# Editing a minibinder against a Pseudomonas HEPN domain-containing protein

The target is a HEPN domain-containing protein from Pseudomonas.

Target sequence: MVSVAISRFQQQMDNAEKLRQTQTSKNQNIEKQIYYQASLAATVAAWDSYIKAVTNEFISKTFSRSSDSFYLIIHNSLQIQFKEKTKRLNTPSFDNARNYILEFTGYDPIADWGFPKLNWSHFQVKNRLEEILKVRHSFAHGFPTPPLPWTTSTTGGGPRLKLDDMKFNELIITHLVKTTDSKLEIYLSNNFGLNF

Starting binder sequence: SESMEEEEFGLNPKDPHSKMMLDALKQIKKGNKKKAAKILKQLIKEFKQLKKEEKSPVMKKRINHALKFLRKTLKSVQ

This is the structural model for those sequences.
């Protein structure tokens, strides 16, 4: 079973892939950076949308229909706070996404947010996500690509987005989303006897 | 962080505790701060007892959200 949120996330990531694969015939270097920037923005937007959507899906599935008026007040209070927090949540950092999920589901994703393929702890994953968000923030404000370990050219030239790094950014965000979805489903089953 | 309006909180007047909350909100609108505070203190006491009896960690967190809201409302009338 998979969440509706992860199905929508995958559609957004397919669009991000199409953007970075856009072929250009003239001024390819300049136009390629524009499409890579759009692809990175789409990838970050997919991350933001997933965090909000999966949390909403969890709350909706775990809504109690008890006739006890305490539970009605509890759910209404939760819904108000969730809507207000979601309005303020914008392109969440690693820590903000973690705290948001923990607050509204009770599941703490920190132990699951490493990247086993590279033997990365959650600290290394957090650092990479913060760098991705920094790049997206920079060009959203009309600034050039900041110099980071993966934007710096080894052959000279200024910082830029590169195909292999775009693919890695997509891979790591997709891993975070897939791991979160799987672990939330387990959490939902264990604590509520429910599935996505 | 905000006061609740009857419609925005989605309270059902047929529920006994929803009725208590609606009455507290009504007293706030009338400026009857002492009566509103008395009702809110009683609701907080009852939610504390519900939390103590609740076995689910997720539901305890949700009761804490309700308590946070009630305490904030109480502070606003004191």
């Amino acid at each position: 079973m998979v969440s509706v949120a992860i199905s929508r996330f995958q559609q957004q990531m397919d669009n991000a892939e199409k953007l970075r694969q856009t072929q250009t015939s003239k001024n390819q270097n300049i136009e390629k950076q524009i499409y890579y920037q759009a692809s990175l923005a789409a990838t970050v937007a997919a991350w933001d949308s997933y965090i909000k959507a999966v949390t909403n899906e969890f709350i909706s599935k775990t809504f109690s229909r008890s006739s006890d008026s305490f539970y009605l007040i509890i759910h209404n209070s939760l819904q108000i706070q969730f809507k207000e927090k979601t309005k303020r949540l914008n392109t969440p950092s690693f820590d903000n996404a973690r705290n948001y999920i923990l607050e509204f589901t009770g599941y703490d994703p920190i132990a699951d947010w490493g990247f086993p393929k590279l033997n990365w702890s959650h600290f290394q994953v957090k650092n990479r996500l913060e760098e991705i968000l920094k790049v997206r923030h920079s060009f959203a404000h009309g600034f050039p690509t900041p110099p980071l370990p993966w934007t710096t050219s080894t052959t000279g030239g200024g910082p830029r987005l590169k195909l292999d790094d775009m693919k890695f950014n997509e891979l790591i965000i997709t891993h975070l989303v897939k791991t979160t979805d799987s672990k939330l489903e387990i959490y939902l089953s264990n604590n509520f006897g429910l599935n996505f | 962080s905000e006061s609740m309006e009857e419609e925005e909180f989605g309270l059902n007047p047929k529920d006994p505790h929803s009725k208590m909350m609606l009455d507290a909100l009504k007293q706030i609108k009338k400026g009857n701060k002492k009566k509103a505070a008395k009702i809110l203190k009683q609701l907080i006491k009852e939610f504390k007892q519900l939390k103590k009896e609740e076995k689910s960690p997720v539901m305890k967190k949700r009761i804490n959200h309700a308590l946070k809201f009630l305490r904030k409302t109480l502070k606003s009338v004191q």

All structures and outcomes here are computed predictions rather than measurements, and real binding may differ.

## Trial 1: R62T

Binder Arg62, in helix 4, hydrogen-bonds to target Thr62 and rests against target Leu78. How does a threonine here compare with the starting design, the first baseline?

Prediction: The variant comes out behind, and the edit is dropped. The model cannot place it confidently on the target. Threonine is probably too short to reach the surface that arginine touches.

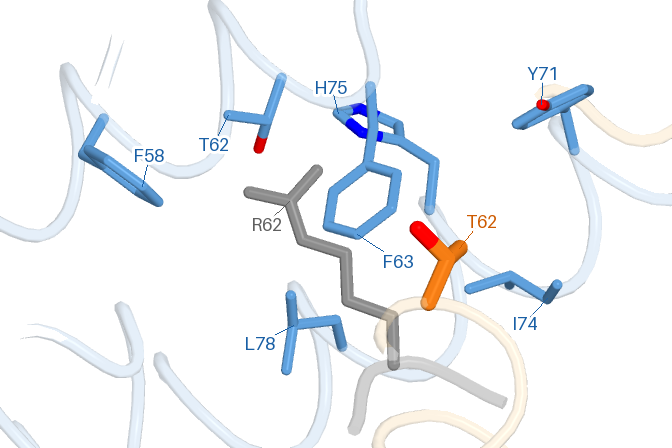
R62T near target Thr62, Ile74 and Leu78, with the old side chain in gray, the new one in orange and target residues in blue. Throughout, dashed lines are the polar contacts of just the one model drawn; some don't hold up in repeat predictions, and the text doesn't count them.

## Trial 2: D15A

Asp15 lies in a binder loop and touches target Ser69. What happens when it is trimmed to alanine?

Prediction: The two designs finish about level, so Asp15 stays. The alanine variant has no reliable modelled position on the target, so its contacts cannot explain the tie.

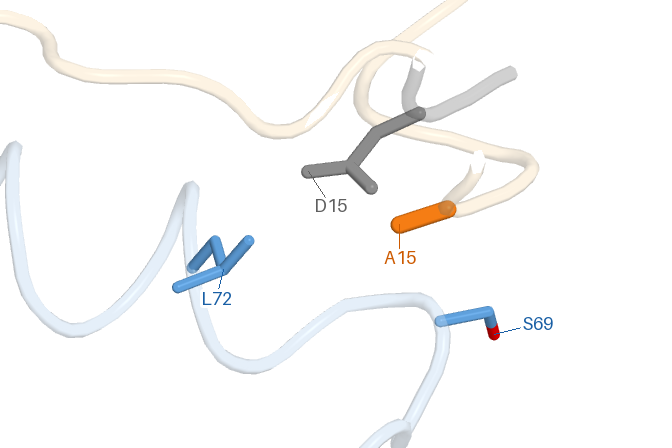
D15A beside target Ser69 and Leu72.

## Trial 3: P16N

Pro16, in binder helix 2, makes no consistent contact with the target. How does asparagine fare in its place?

Prediction: It comes out behind the baseline and is discarded. The binder's placement becomes uncertain. Proline restricts the backbone, so it may help position neighboring binder His17, which meets target Ser69 and Phe70.

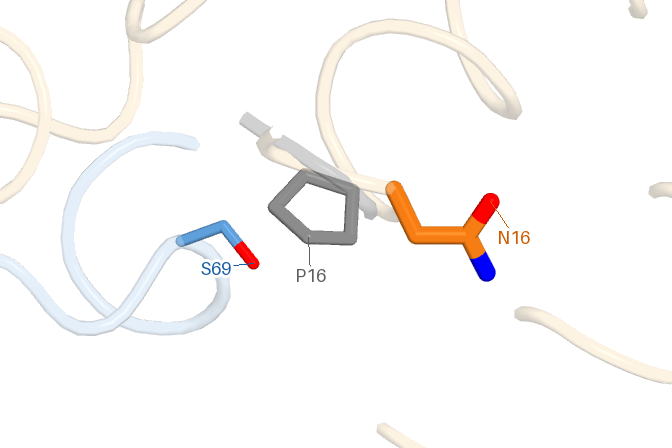
P16N near target Ser69, with the variant overlaid on the earlier design's pose.

## Trial 4: E7M

Glu7, in binder helix 1, has no regular partner on the target. What follows when methionine replaces this charged residue?

Prediction: E7M comes out far ahead and becomes the baseline. Met7 lies against target Ile73, Asn76, Ser77 and Ile80, and its backbone hydrogen-bonds to Asn76. A flexible, nonpolar side chain probably suits the two isoleucines much better than a carboxylate, which is costly to bury.

Among other shifts, binder Glu6 now touches target Ile80 and binder Lys68 hydrogen-bonds to target Gln81, while binder Arg62 loses its bond to the backbone of target Thr62.

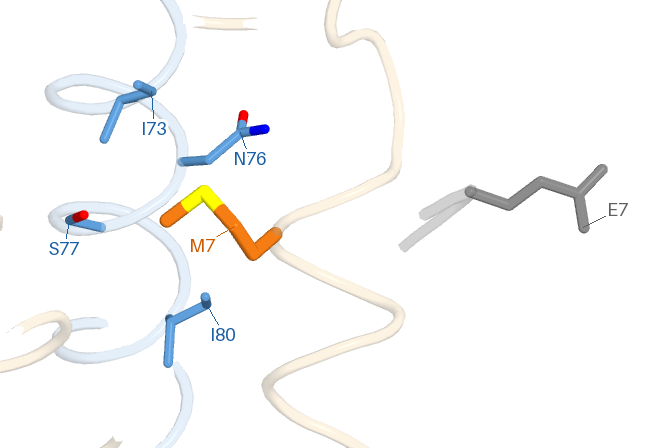
E7M with target Ile73, Asn76, Ser77 and Ile80, the old binder overlaid on the new pose.

## Trial 5: F47I

From helix 3, binder Phe47 contacts target Phe70, Ile73 and Ile74. What does exchanging its ring for isoleucine do?

Prediction: Little changes against the E7M baseline, which keeps Phe47. Ile47 reaches only target Phe70. Binder Ile63 regains contact with target Ile74, and binder Arg62 recovers its bond to the backbone of target Thr62, which may offset the smaller side chain.

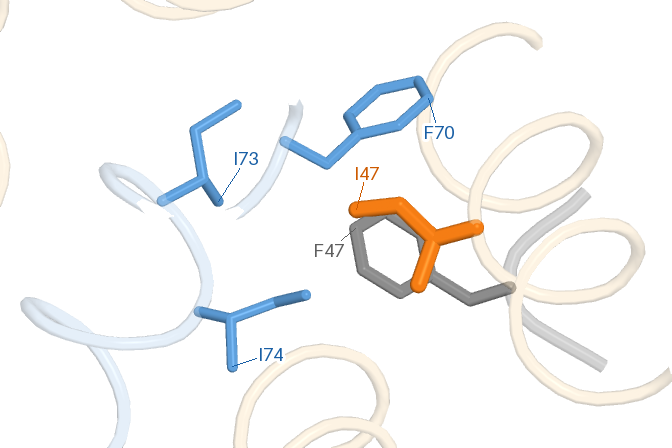
F47I facing target Phe70, Ile73 and Ile74.

## Trial 6: M21I

Met21, in binder helix 2, leans on target Ile73. How does a branched isoleucine compare?

Prediction: The result is roughly a tie, and Met21 remains. Ile21 touches the same target residue, suggesting that either nonpolar side chain can supply this contact.

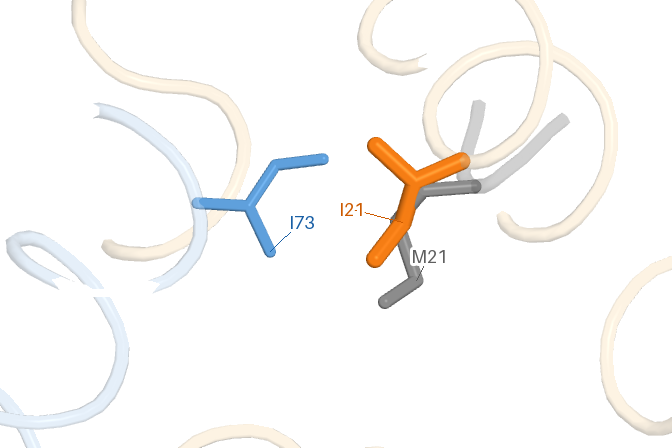
M21I next to target Ile73.

## Trial 7: M4I

Met4 sits in binder helix 1 without a lasting target contact. Where does an isoleucine here leave the design?

Prediction: It ends up about even with the baseline, so the edit is not kept. Ile4 also lacks a lasting contact, which probably explains why the exchange matters so little.

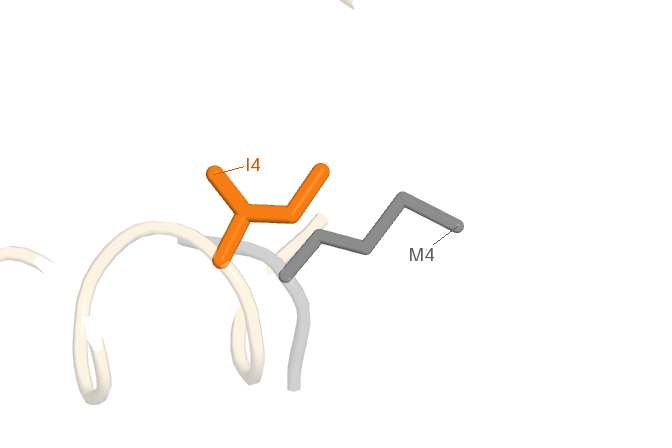
M4I, with no target residue near enough to be drawn.

## Trial 8: S18L

Ser18, in binder helix 2, only grazes target Ser69, Leu72 and Ile73. What is the effect of a larger, nonpolar leucine?

Prediction: The design falls far behind, and Ser18 is retained. No dependable arrangement of the complex emerges. The likely cause is crowding: a lightly touching residue may sit in a gap too narrow for anything much bigger.

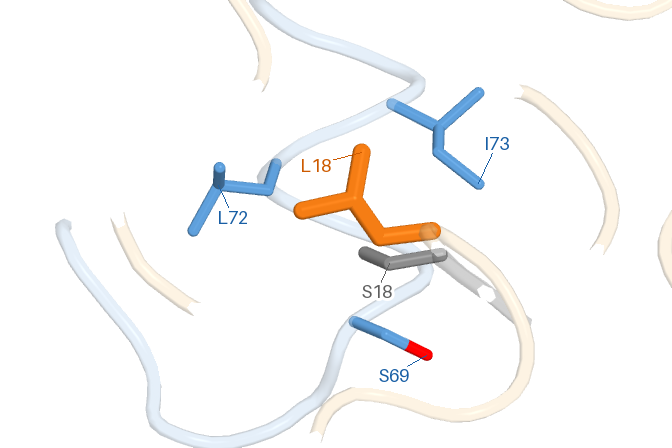
S18L alongside target Ser69, Leu72 and Ile73.

## Trial 9: K61Y

Binder Lys61, in helix 4, touches Gly106 in a target loop. How does tyrosine do at this position?

Prediction: Neither design pulls ahead, so the baseline stands. Tyr61 contacts target Leu102 as well as Gly106. Binder His65 gains hydrogen bonds to target Gln81 and the backbone of target Glu103, while binder Lys68 loses its bond to Gln81. The added contacts bring no clear net benefit.

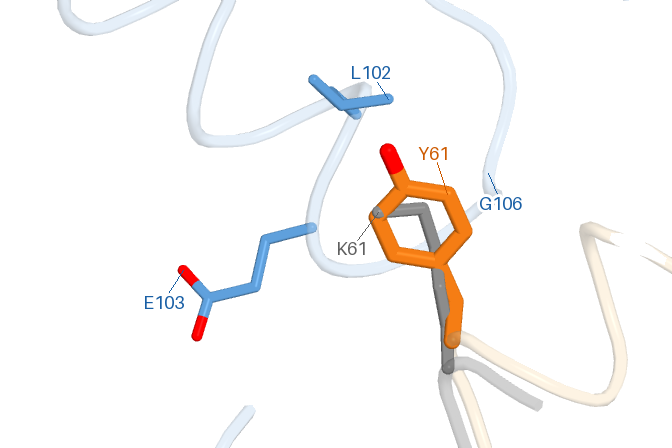
K61Y near target Leu102, Glu103 and Gly106.

## Trial 10: K68F

Lys68, in binder helix 4, lies against target Gln81 and hydrogen-bonds to it. What happens with phenylalanine instead?

Prediction: The variant comes out about level and is not carried forward. Phe68 still rests on target Gln81, although its ring cannot make the hydrogen bond. That bond therefore seems to contribute little.

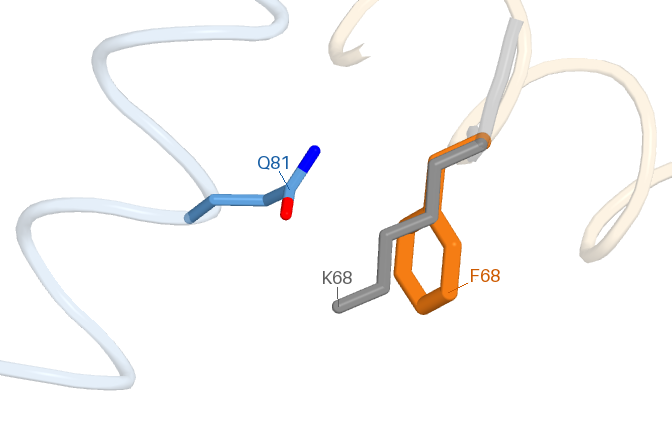
K68F beside target Gln81.

## Trial 11: I63W

Binder Ile63, in helix 4, makes only glancing contact with target Ile74 in the baseline. What does a bulky tryptophan change?

Prediction: The standing hardly moves, and Ile63 stays. Trp63 meets target Phe70 and Ile74, but binder His17 loses its contacts with target Ser69, and binder Glu46 no longer touches target Phe70. The gains and losses may cancel.

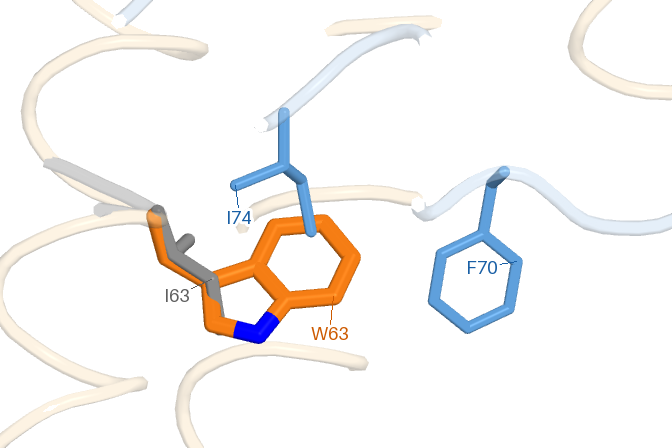
I63W with target Phe70 and Ile74.

## Trial 12: M7Q

Binder Met7 covers target Ile73, Asn76, Ser77 and Ile80, with a backbone hydrogen bond to Asn76. How does glutamine, polar and of similar length, compare?

Prediction: Glutamine comes out far behind, so Met7 is kept. The model finds no convincing placement for this binder. Length alone appears insufficient, probably because an amide is a poor partner for the target's isoleucines.

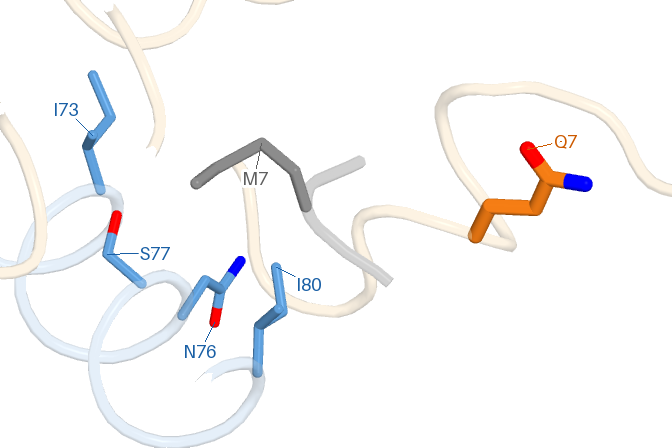
M7Q near target Ile73, Asn76, Ser77 and Ile80, with the variant overlaid on the earlier design's pose.

## Trial 13: L50M

Leu50, in binder helix 3, sits against target Phe70. What comes of substituting the more flexible methionine?

Prediction: The designs are about evenly matched, and the baseline keeps Leu50. Met50 holds the contact with target Phe70 and adds target Ile74. Other binder residues already touch Ile74, so there may be little left to gain.

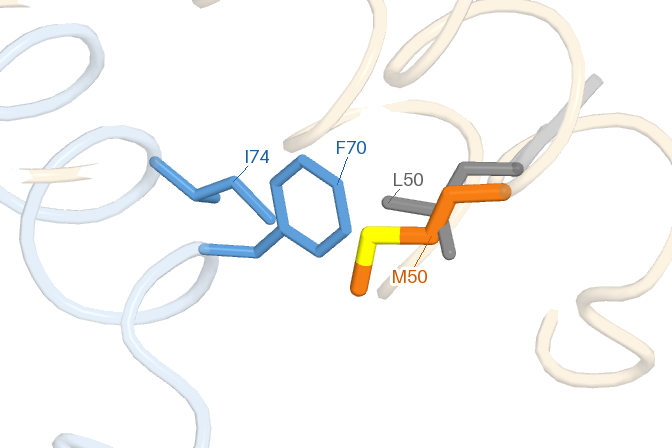
L50M facing target Phe70 and Ile74.

## Trial 14: R62F

In the baseline, binder Arg62 hydrogen-bonds to target Thr62 and contacts target Leu78. How does the design fare with phenylalanine here?

Prediction: It finishes about level, leaving Arg62 in place. Phe62 gives up the hydrogen bond but nestles among target Phe58, Thr62, Ile74, Leu78, Thr105 and Phe192. Taken with R62T, this suggests that the site needs a large side chain, and that broad nonpolar contact can stand in for arginine's polar bond.

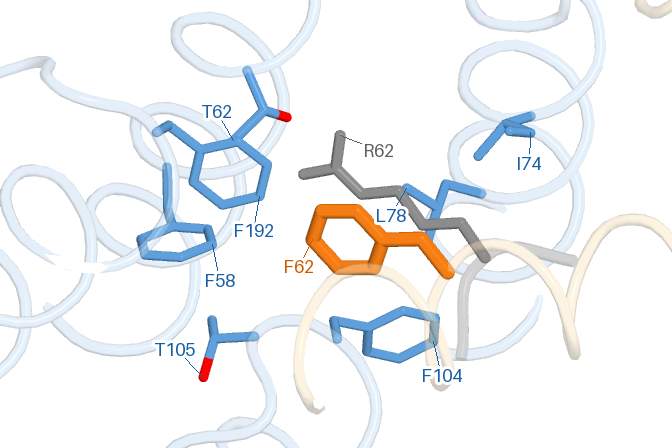
R62F among target Phe58, Thr62, Ile74, Leu78, Thr105 and Phe192.

## Trial 15: M7S

Binder Met7 reaches from helix 1 to target Ile73, Asn76, Ser77 and Ile80. What results from a small, polar serine?

Prediction: This variant lands far behind the baseline and is set aside. Ser7 makes no consistent target contact. Binder Phe9 settles against target Asn76 and Ile80, while binder Met21 loses target Ile73. Serine seems to lack both the reach and the nonpolar surface this patch favors.

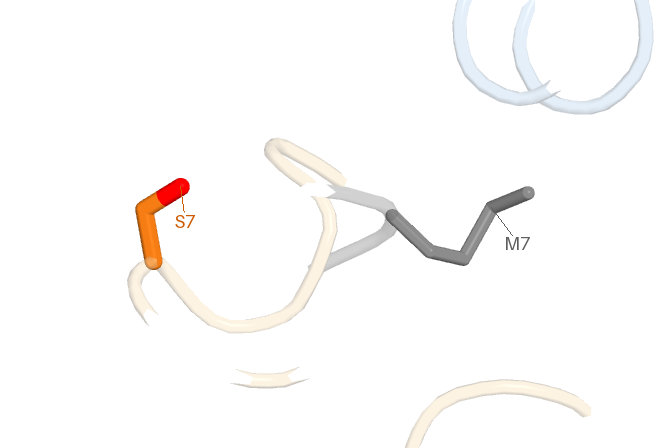
M7S, with the old binder overlaid on the new pose and no target residue near enough to be drawn.

## Trial 16: S18Y

Binder Ser18 lightly brushes target Ser69, Leu72 and Ile73. What about tyrosine, which carries its hydroxyl on an aromatic ring?

Prediction: The baseline comes out far ahead of the variant, so serine stays. The tyrosine variant cannot be positioned with confidence. As with leucine, bulk is the probable obstacle, and keeping a hydroxyl does not compensate.

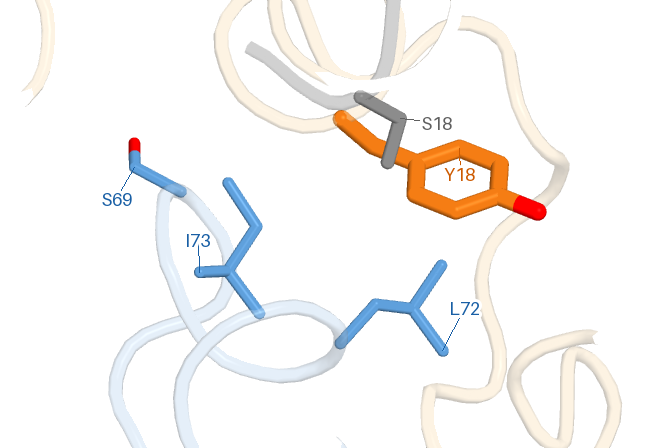
S18Y next to target Ser69, Leu72 and Ile73.

## Trial 17: K68R

Binder Lys68 both touches and hydrogen-bonds to target Gln81. How does arginine, also positively charged, compare?

Prediction: There is no clear difference, and Lys68 remains. Arg68 keeps the hydrogen bond to target Gln81 without the close packing. With lysine, phenylalanine and arginine all faring alike, this position appears tolerant.

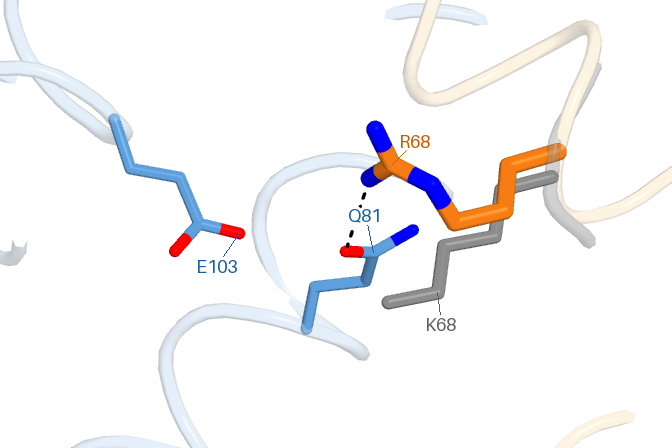
K68R near target Gln81 and Glu103.

## Trial 18: K61L

Lys61, in binder helix 4, meets the target at Gly106. What happens when the shorter, uncharged leucine takes over?

Prediction: K61L comes out ahead and joins E7M in the baseline. Leu61 only skims target Leu102, Glu103, Thr105 and Gly106. Binder His65 gains hydrogen bonds to target Gln81 and the backbone of target Glu103, while binder Lys68 loses its bond to Gln81.

The same bond changes accompany K61Y, which only ties, so they do not explain the advantage by themselves. Leucine may fit this spot or support the helix better than lysine or tyrosine does.

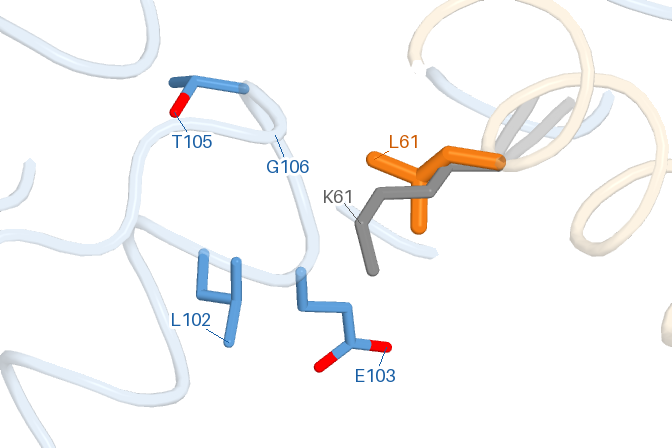
K61L beside target Leu102, Glu103, Thr105 and Gly106.

## The design with E7M and K61L

The best design in the series carries E7M and K61L, and it comes out far ahead of the start in the prediction.

Final binder sequence: SESMEEMEFGLNPKDPHSKMMLDALKQIKKGNKKKAAKILKQLIKEFKQLKKEEKSPVMKLRINHALKFLRKTLKSVQ

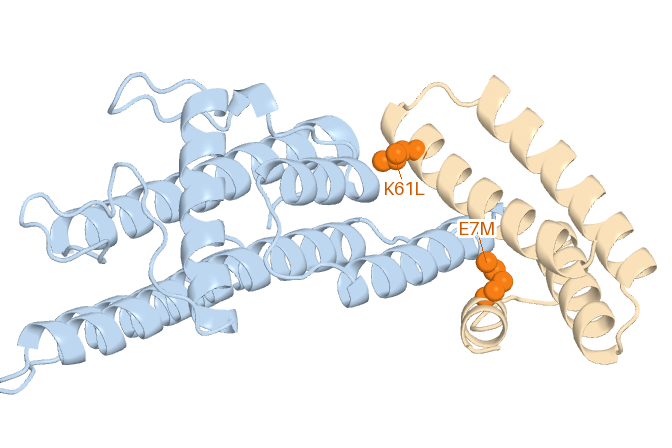
The whole final complex, with the target in pale blue, the binder in pale orange and the side chains changed by E7M and K61L as orange spheres.

## What this target wants from a binder

The predictions favor nonpolar cover along the target helix bearing Phe70, Ile73, Ile74, Leu78 and Ile80. In the confidently modelled final complex, binder Met7, Met21, Phe47, Leu50, Ala66 and Phe69 supply much of it. The clearest gain is at binder position 7, where long, nonpolar methionine is far ahead of glutamate, glutamine and serine.

Polar contacts surround this patch. Binder His17 hydrogen-bonds to target Ser69, the backbones of binder Met7 and Phe9 to target Asn76, and binder His65 to target Gln81 and the Glu103 backbone. Salt bridges join binder Glu2 and Glu6 to target Lys83, and binder Lys72 to target Glu84, though no trial tests them directly.

Elsewhere on the binder, the predictions favor leucine at 61, a large side chain such as arginine or phenylalanine at 62, proline at 16 and a small serine at 18. They weigh against polar residues at 7, bulk at 18, asparagine at 16 and a short threonine at 62. The edits tried at binder positions 4, 15, 21, 47, 50, 63 and 68 make little difference, even where they add contacts, so touching more of the target does not by itself improve predicted binding.